Tuning a minibinder against a bacterial DUF2442 protein

The target, a bacterial DUF2442 domain-containing protein: MGILAAAADERVADVRFDEDRLIVDLMDGRTIAVPLAWYPRLFEATPAQRAHWEKIGAGYGIHWPDIDEDLSTEGLLRGAPAPRVKAA

The starting binder, 85 residues long: DEEEEEDEDVKFAKELFEELVREFREKGSVDVEKAINEHPKFKQLSPRQKRKAFRKFFKKDFDDPDDPDFREVFNLLLNYLFRVR

The binder's third helix meets target strand residues E54, I56, H63, D68 and D70. The following loop and fourth helix lie against target G57, A58, Y60, G61, S72 and E74. Every structure and binding effect here is a computed prediction, and nothing is measured. Each round mutates the baseline, the best design so far.

Round 1. Is the N75→I/L78→F variant predicted to bind more tightly than the starting baseline?

Result: Yes, more tightly. In the fourth helix, I75 rests on target E74 as the asparagine did, while F78 extends leucine's contact with target S72 to D70 and L71. The pose shifts, and binder R71 gains a salt bridge to target E10 as binder R51 loses one to target D68. Broader nonpolar packing may help, though neither mutation is tested alone. Both enter the baseline.

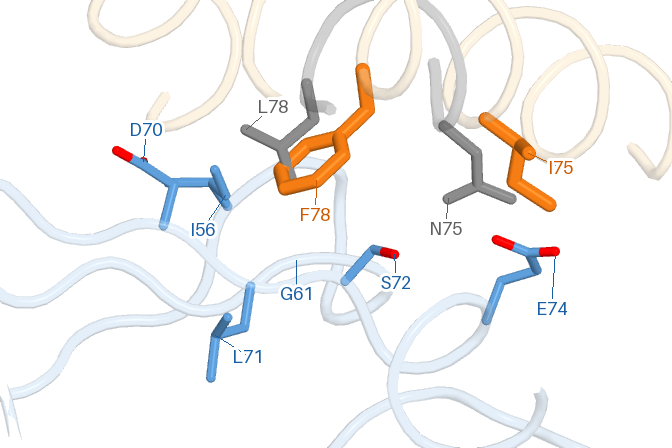
N75→I/L78→F near target D70, L71, S72 and E74, with old side chains gray, new ones orange and target residues blue. Dashes in these pictures mark polar contacts in a single prediction; the discussion ignores those that don't recur across predictions.

Round 2. With R71→K, would the modelled binder hold on more firmly?

Result: No, about as firmly. Lysine keeps the positive charge, the salt bridge to target E10 and the packing on target Y60. The baseline retains arginine.

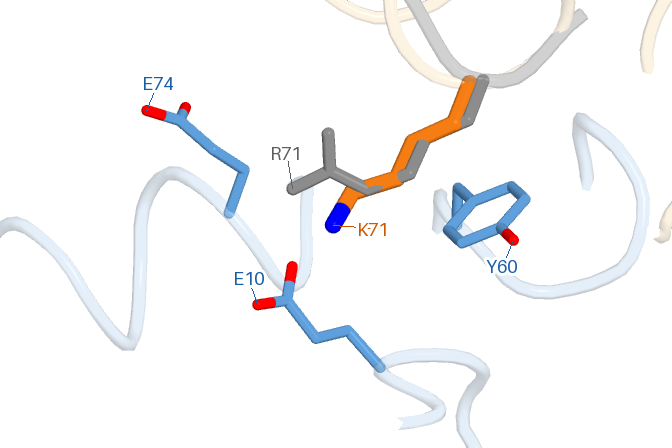
R71→K beside target E10 and Y60.

Round 3. Is R48→M/F74→Q a predicted gain or loss for binding?

Result: Seemingly a large loss, with no reliable pose to inspect. In the baseline, binder R48 only grazes target D68, whereas binder F74 covers target G57, Y60 and G61. Losing that ring is the likelier cause, but the mutations come together.

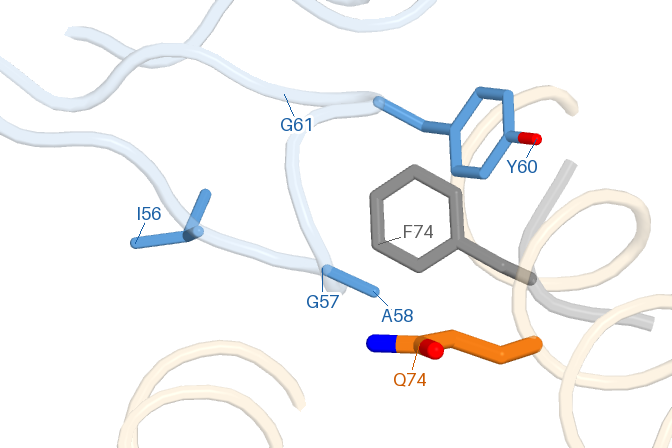
F74→Q with target G57, Y60 and G61.

Round 4. Does I75→K improve predicted affinity?

Result: No, it drops. Lysine still lies against target E74 but forms no salt bridge with it, and the bridge from binder R71 to target E10 disappears. An opposite charge nearby is evidently not enough.

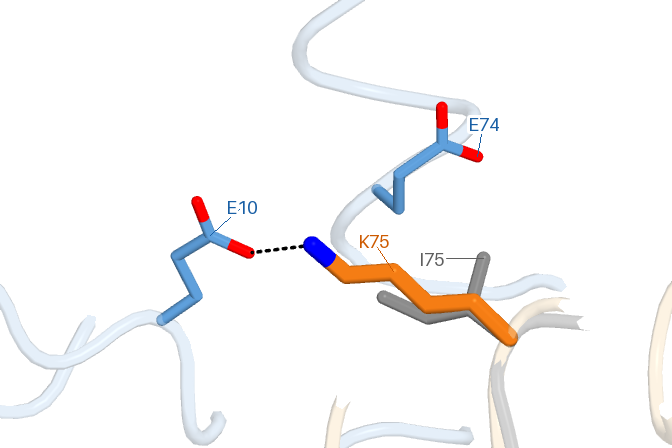
I75→K with target E10 and E74.

Round 5. Should F74→V count as a predicted downgrade from the baseline?

Result: Yes, a downgrade. Valine keeps the contact with target Y60 but loses G57 and G61, although binder F58 and F78 move onto them. Glycines leave backbone exposed, which a broad ring probably covers better than a short branch.

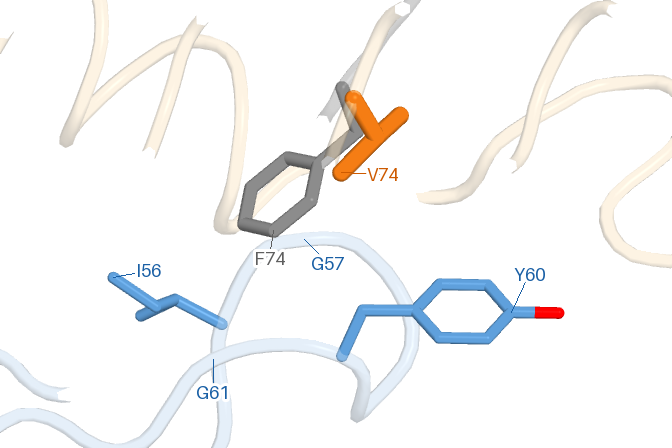
F74→V with target G57, Y60 and G61.

Round 6. Assume R83→K is introduced. Is binding predicted to drop?

Result: No, it is predicted to rise. In the binder's tail, arginine only brushed target P83 and R84. Lysine packs against target R84 and V85 and makes a backbone hydrogen bond with R84. Binder F82 also bonds to that backbone, binder V84 meets target P83, and binder R51 reaches target V85. With charge unchanged, the slimmer side chain may let the two tails settle together. K83 joins the baseline.

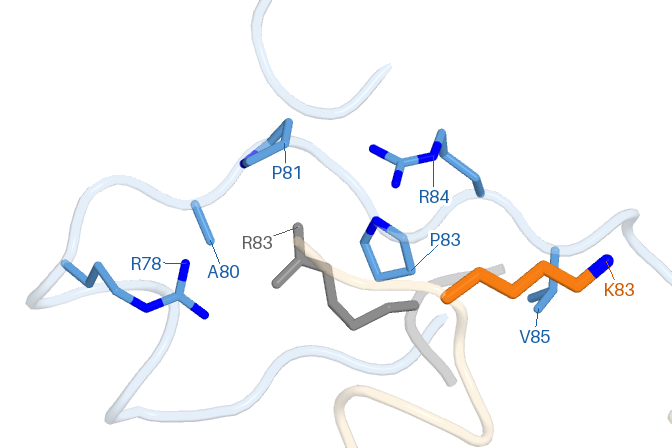
R83→K beside target P83, R84 and V85.

Round 7. Does the N79→R/R85→Q variant bind more tightly in the model?

Result: No, far less tightly. Binder N79, in the fourth helix, had little contact with target E74 and R78. Arginine forms a salt bridge with the first but sits near the like charge of the second. In the tail, Q85 loses the hydrogen bond to target R78's backbone. Either mutation could be responsible.

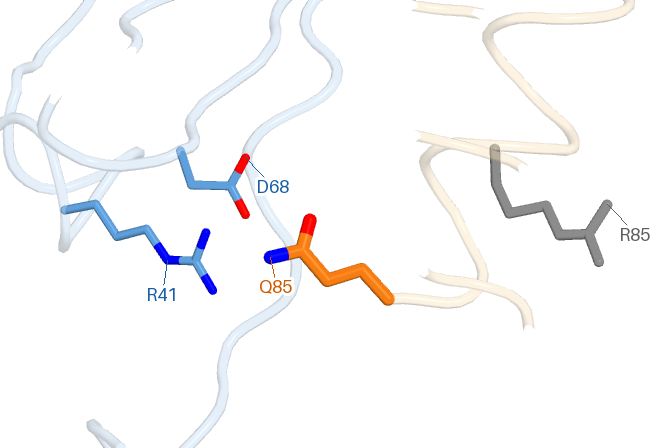
R85→Q near target R41 and D68, with the old binder overlaid on the new pose.

Round 8. Would F70→Y/R85→Q give a firmer predicted hold?

Result: No, a weaker one. Neither ring at binder position 70 touches the target steadily. Q85 trades the bond to target R78 for packing on target K86, and binder K83 slips off target R84 and V85, suggesting a loosened tail.

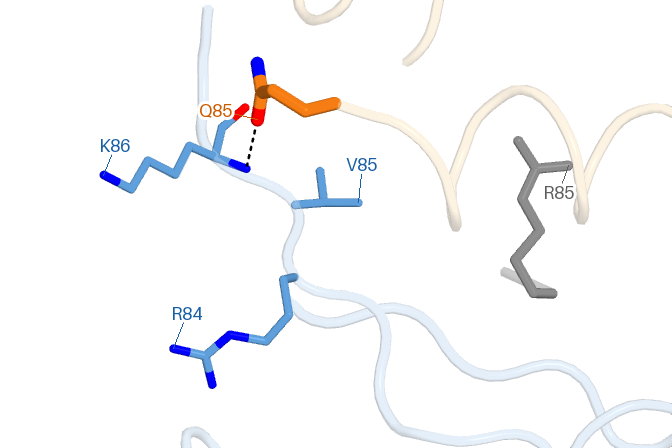
R85→Q near target R84, V85 and K86, with the old binder overlaid on the new pose.

Round 9. Do the predictions make R55→E/F62→E a gain or a loss?

Result: Seemingly a large loss. Binder R55, in the third helix, hydrogen-bonded to target H63 and formed salt bridges with target D68 and D70. Glutamate now faces those acids with their own charge. In the loop, E62 gives up phenylalanine's packing on target G57 and A58. Both changes look costly, in unknown shares.

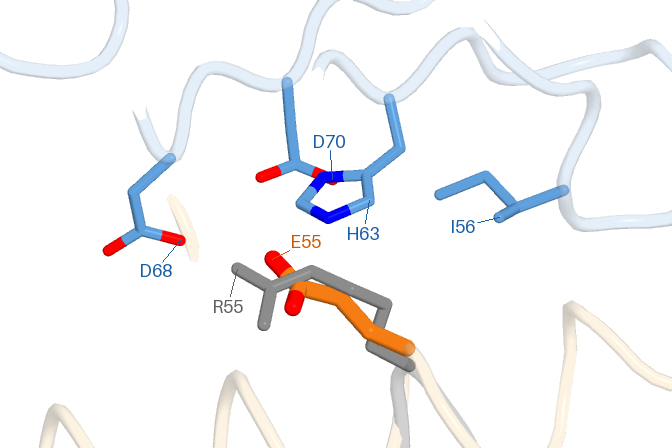
R55→E facing target H63, D68 and D70.

Round 10. Is affinity expected to improve with F42→Y/R85→Q?

Result: No, it drops sharply. Binder loop position 42 has no steady target contact with either ring, and now Q85 has none. Binder F82 and K83 both lose their backbone bonds to target R84, which again points toward the tail.

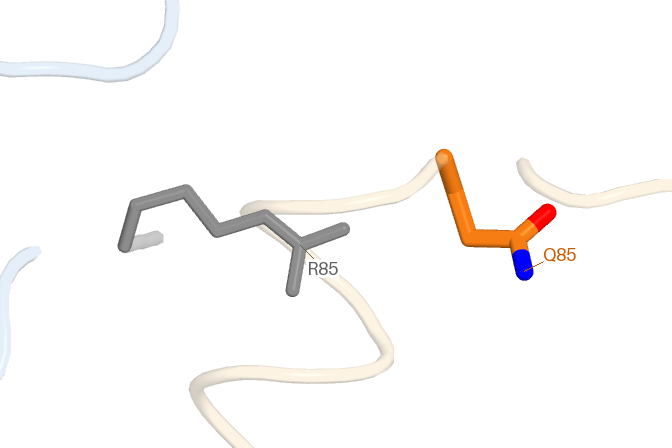
R85→Q, with the old binder overlaid on the new pose and no target residue close enough to draw.

Round 11. Is F74→Q/K83→Q a downgrade in the model?

Result: Yes, a large one. Q74 only skims target G57 and Y60, where the ring packed, and Q83 loses lysine's hold on target R84 and V85. The pose shifts. Two contact patches weaken at once, so neither can take all the blame.

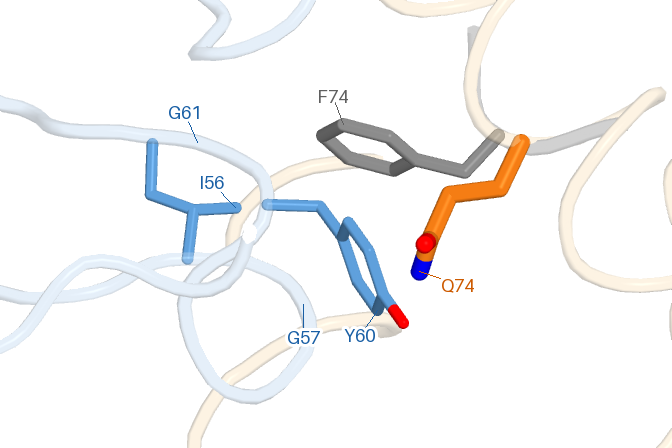
F74→Q with target G57, Y60 and G61.

Round 12. Suppose R71→K is made on the baseline that now carries K83. Is binding predicted to drop?

Result: Yes, steeply, although this swap was neutral in round 2. Lysine again keeps target E10 and Y60, so its own contacts do not explain the result. Farther away, binder F82 and K83 lose contacts with target R84, for no evident reason.

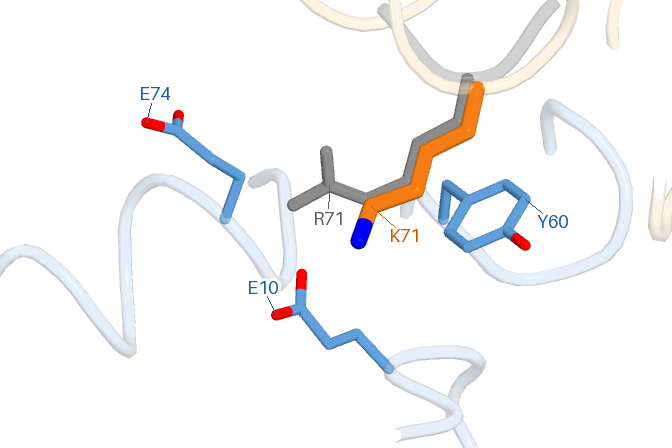
R71→K beside target E10 and Y60.

Round 13. Is the R51→L variant predicted to bind more tightly than the baseline?

Result: No, less tightly. Arginine reached from the third helix to target V85, while leucine finds no steady partner, and binder K83's packing fades too. Reach may matter more here than being nonpolar.

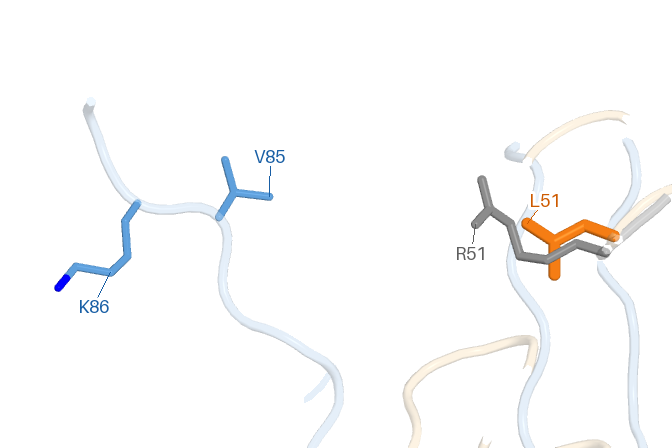
R51→L near target V85 and K86.

Round 14. With I75→R, would the computed hold be firmer?

Result: No, much weaker. Like lysine earlier, arginine touches target E74 without a salt bridge, and binder K83 loses its backbone bond to target R84. This position seems to prefer a compact, uncharged side chain.

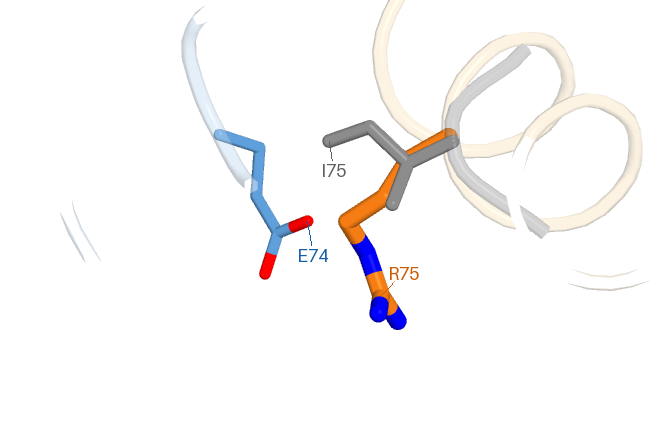
I75→R against target E74.

Round 15. Is N79→R alone a gain or a loss for predicted binding?

Result: Seemingly a large loss. Where asparagine made only glancing contact, arginine brings its charge near target R78, this time with no bridge to target E74. The tail's backbone bonds to target R84 also go. Repulsion would fit both rounds with this mutation.

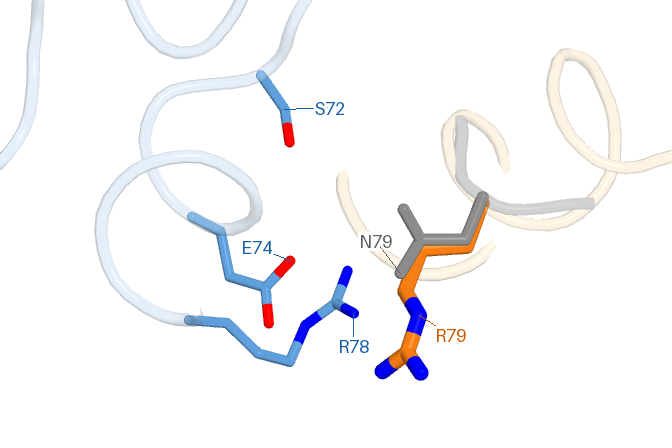
N79→R near target E74 and R78.

Round 16. Does P65→D raise the computed affinity?

Result: No, it falls. The proline's backbone hydrogen-bonded to target Y60, whereas aspartate loses that bond and only brushes target R11. Proline's rigidity may hold this binder loop in position.

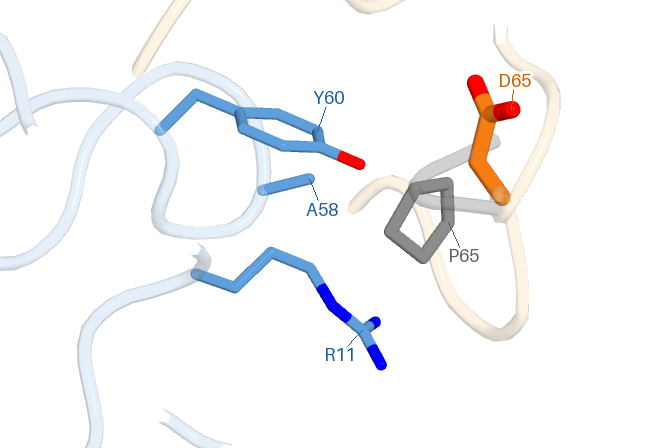
P65→D near target R11, A58 and Y60.

Round 17. Should P65→Q/F82→R be considered a predicted downgrade?

Result: Yes, a large one. Q65 touches target A58 but, like aspartate, lacks the bond to target Y60. At the end of the fourth helix, R82 bonds to the backbone of target D70 and P81, giving up phenylalanine's packing on D70 and backbone bond to target R84. The new bonds apparently cannot offset the combined losses.

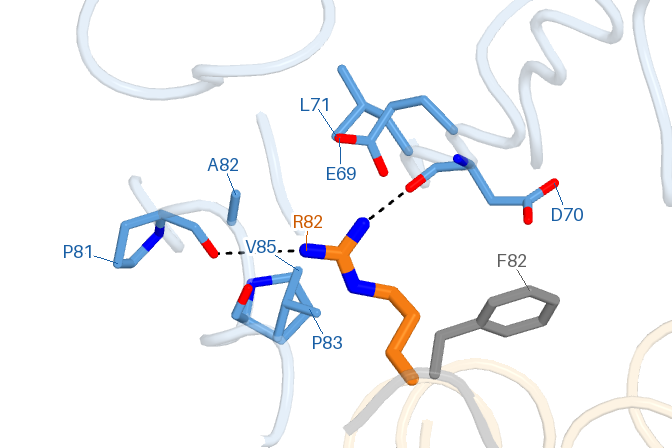
F82→R among target D70, P81 and P83.

Round 18. Assume F62→G/V84→P is introduced. Is binding predicted to drop?

Result: Yes, sharply. Glycine has no side chain to cover target G57 and A58. P84 touches target P83 as valine did, but the neighboring backbone bonds to target R84 vanish. The missing ring, a constrained tail or both may be the cause.

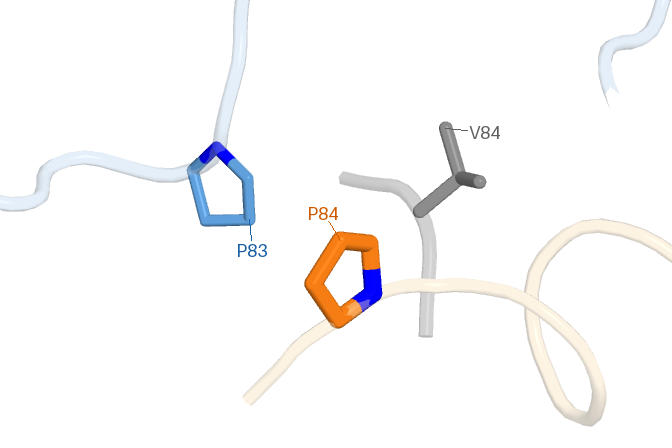
V84→P beside target P83, with the old binder overlaid on the new pose.

Round 19. Does R85→Q alone give tighter predicted binding?

Result: No, much weaker binding. Glutamine removes a like charge near target R84 but loses the bond to target R78's backbone, and binder F82 loses its bond to target R84. Arginine may help anchor the tail, since every variant carrying Q85 falls behind, though by differing amounts.

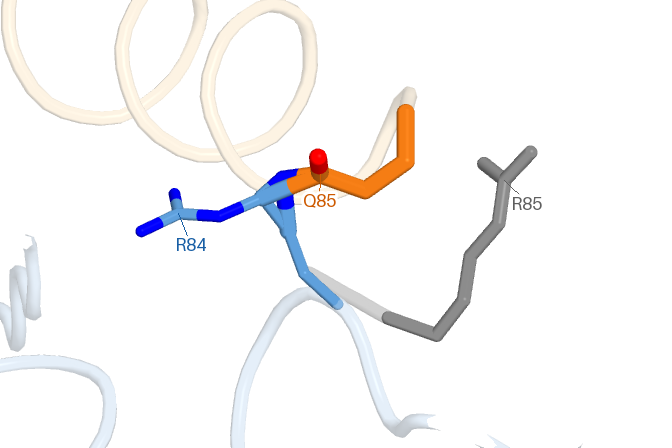
R85→Q near target R84, with the old binder overlaid on the new pose.

The best design carries N75→I/L78→F/R83→K and is predicted to bind far better than the start, with a confidently modelled interface.

Its sequence: DEEEEEDEDVKFAKELFEELVREFREKGSVDVEKAINEHPKFKQLSPRQKRKAFRKFFKKDFDDPDDPDFREVFILLFNYLFKVR

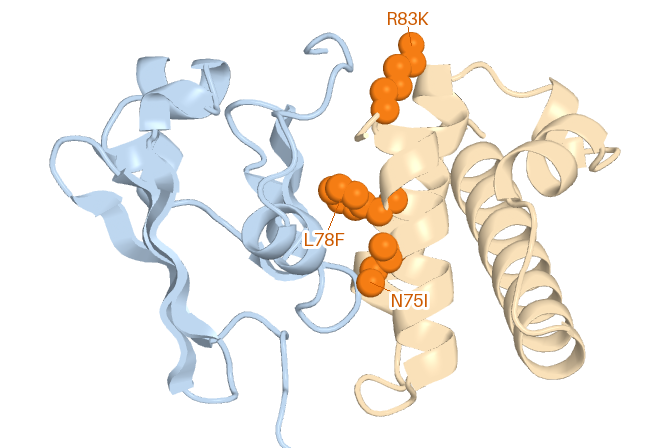
The final complex, with the target pale blue, the binder pale orange and the mutated side chains as orange spheres.

The predictions favor a binder with aromatic cover: F74 over target G57, Y60 and G61, and probably F62 over target G57 and A58 and F78 along target D70 to S72. Binder R55, K59 and R71 supply positive charge to target D68/D70, E54 and E10, respectively. Compact I75 suits the spot beside target E74, and P65 suits the loop by target Y60. Binder F82, K83 and R85 hold the tail against the backbone of target R84 and R78, with long R51 reaching target V85.

The same predictions argue against a smaller or polar residue at binder position 74, positive charge at 75 or 79, and glutamine at 85. An acid at 55 is also suspect, though tested only in a pair. Many weaker variants lose the tail's contacts even when the mutation lies elsewhere, so check those after any change.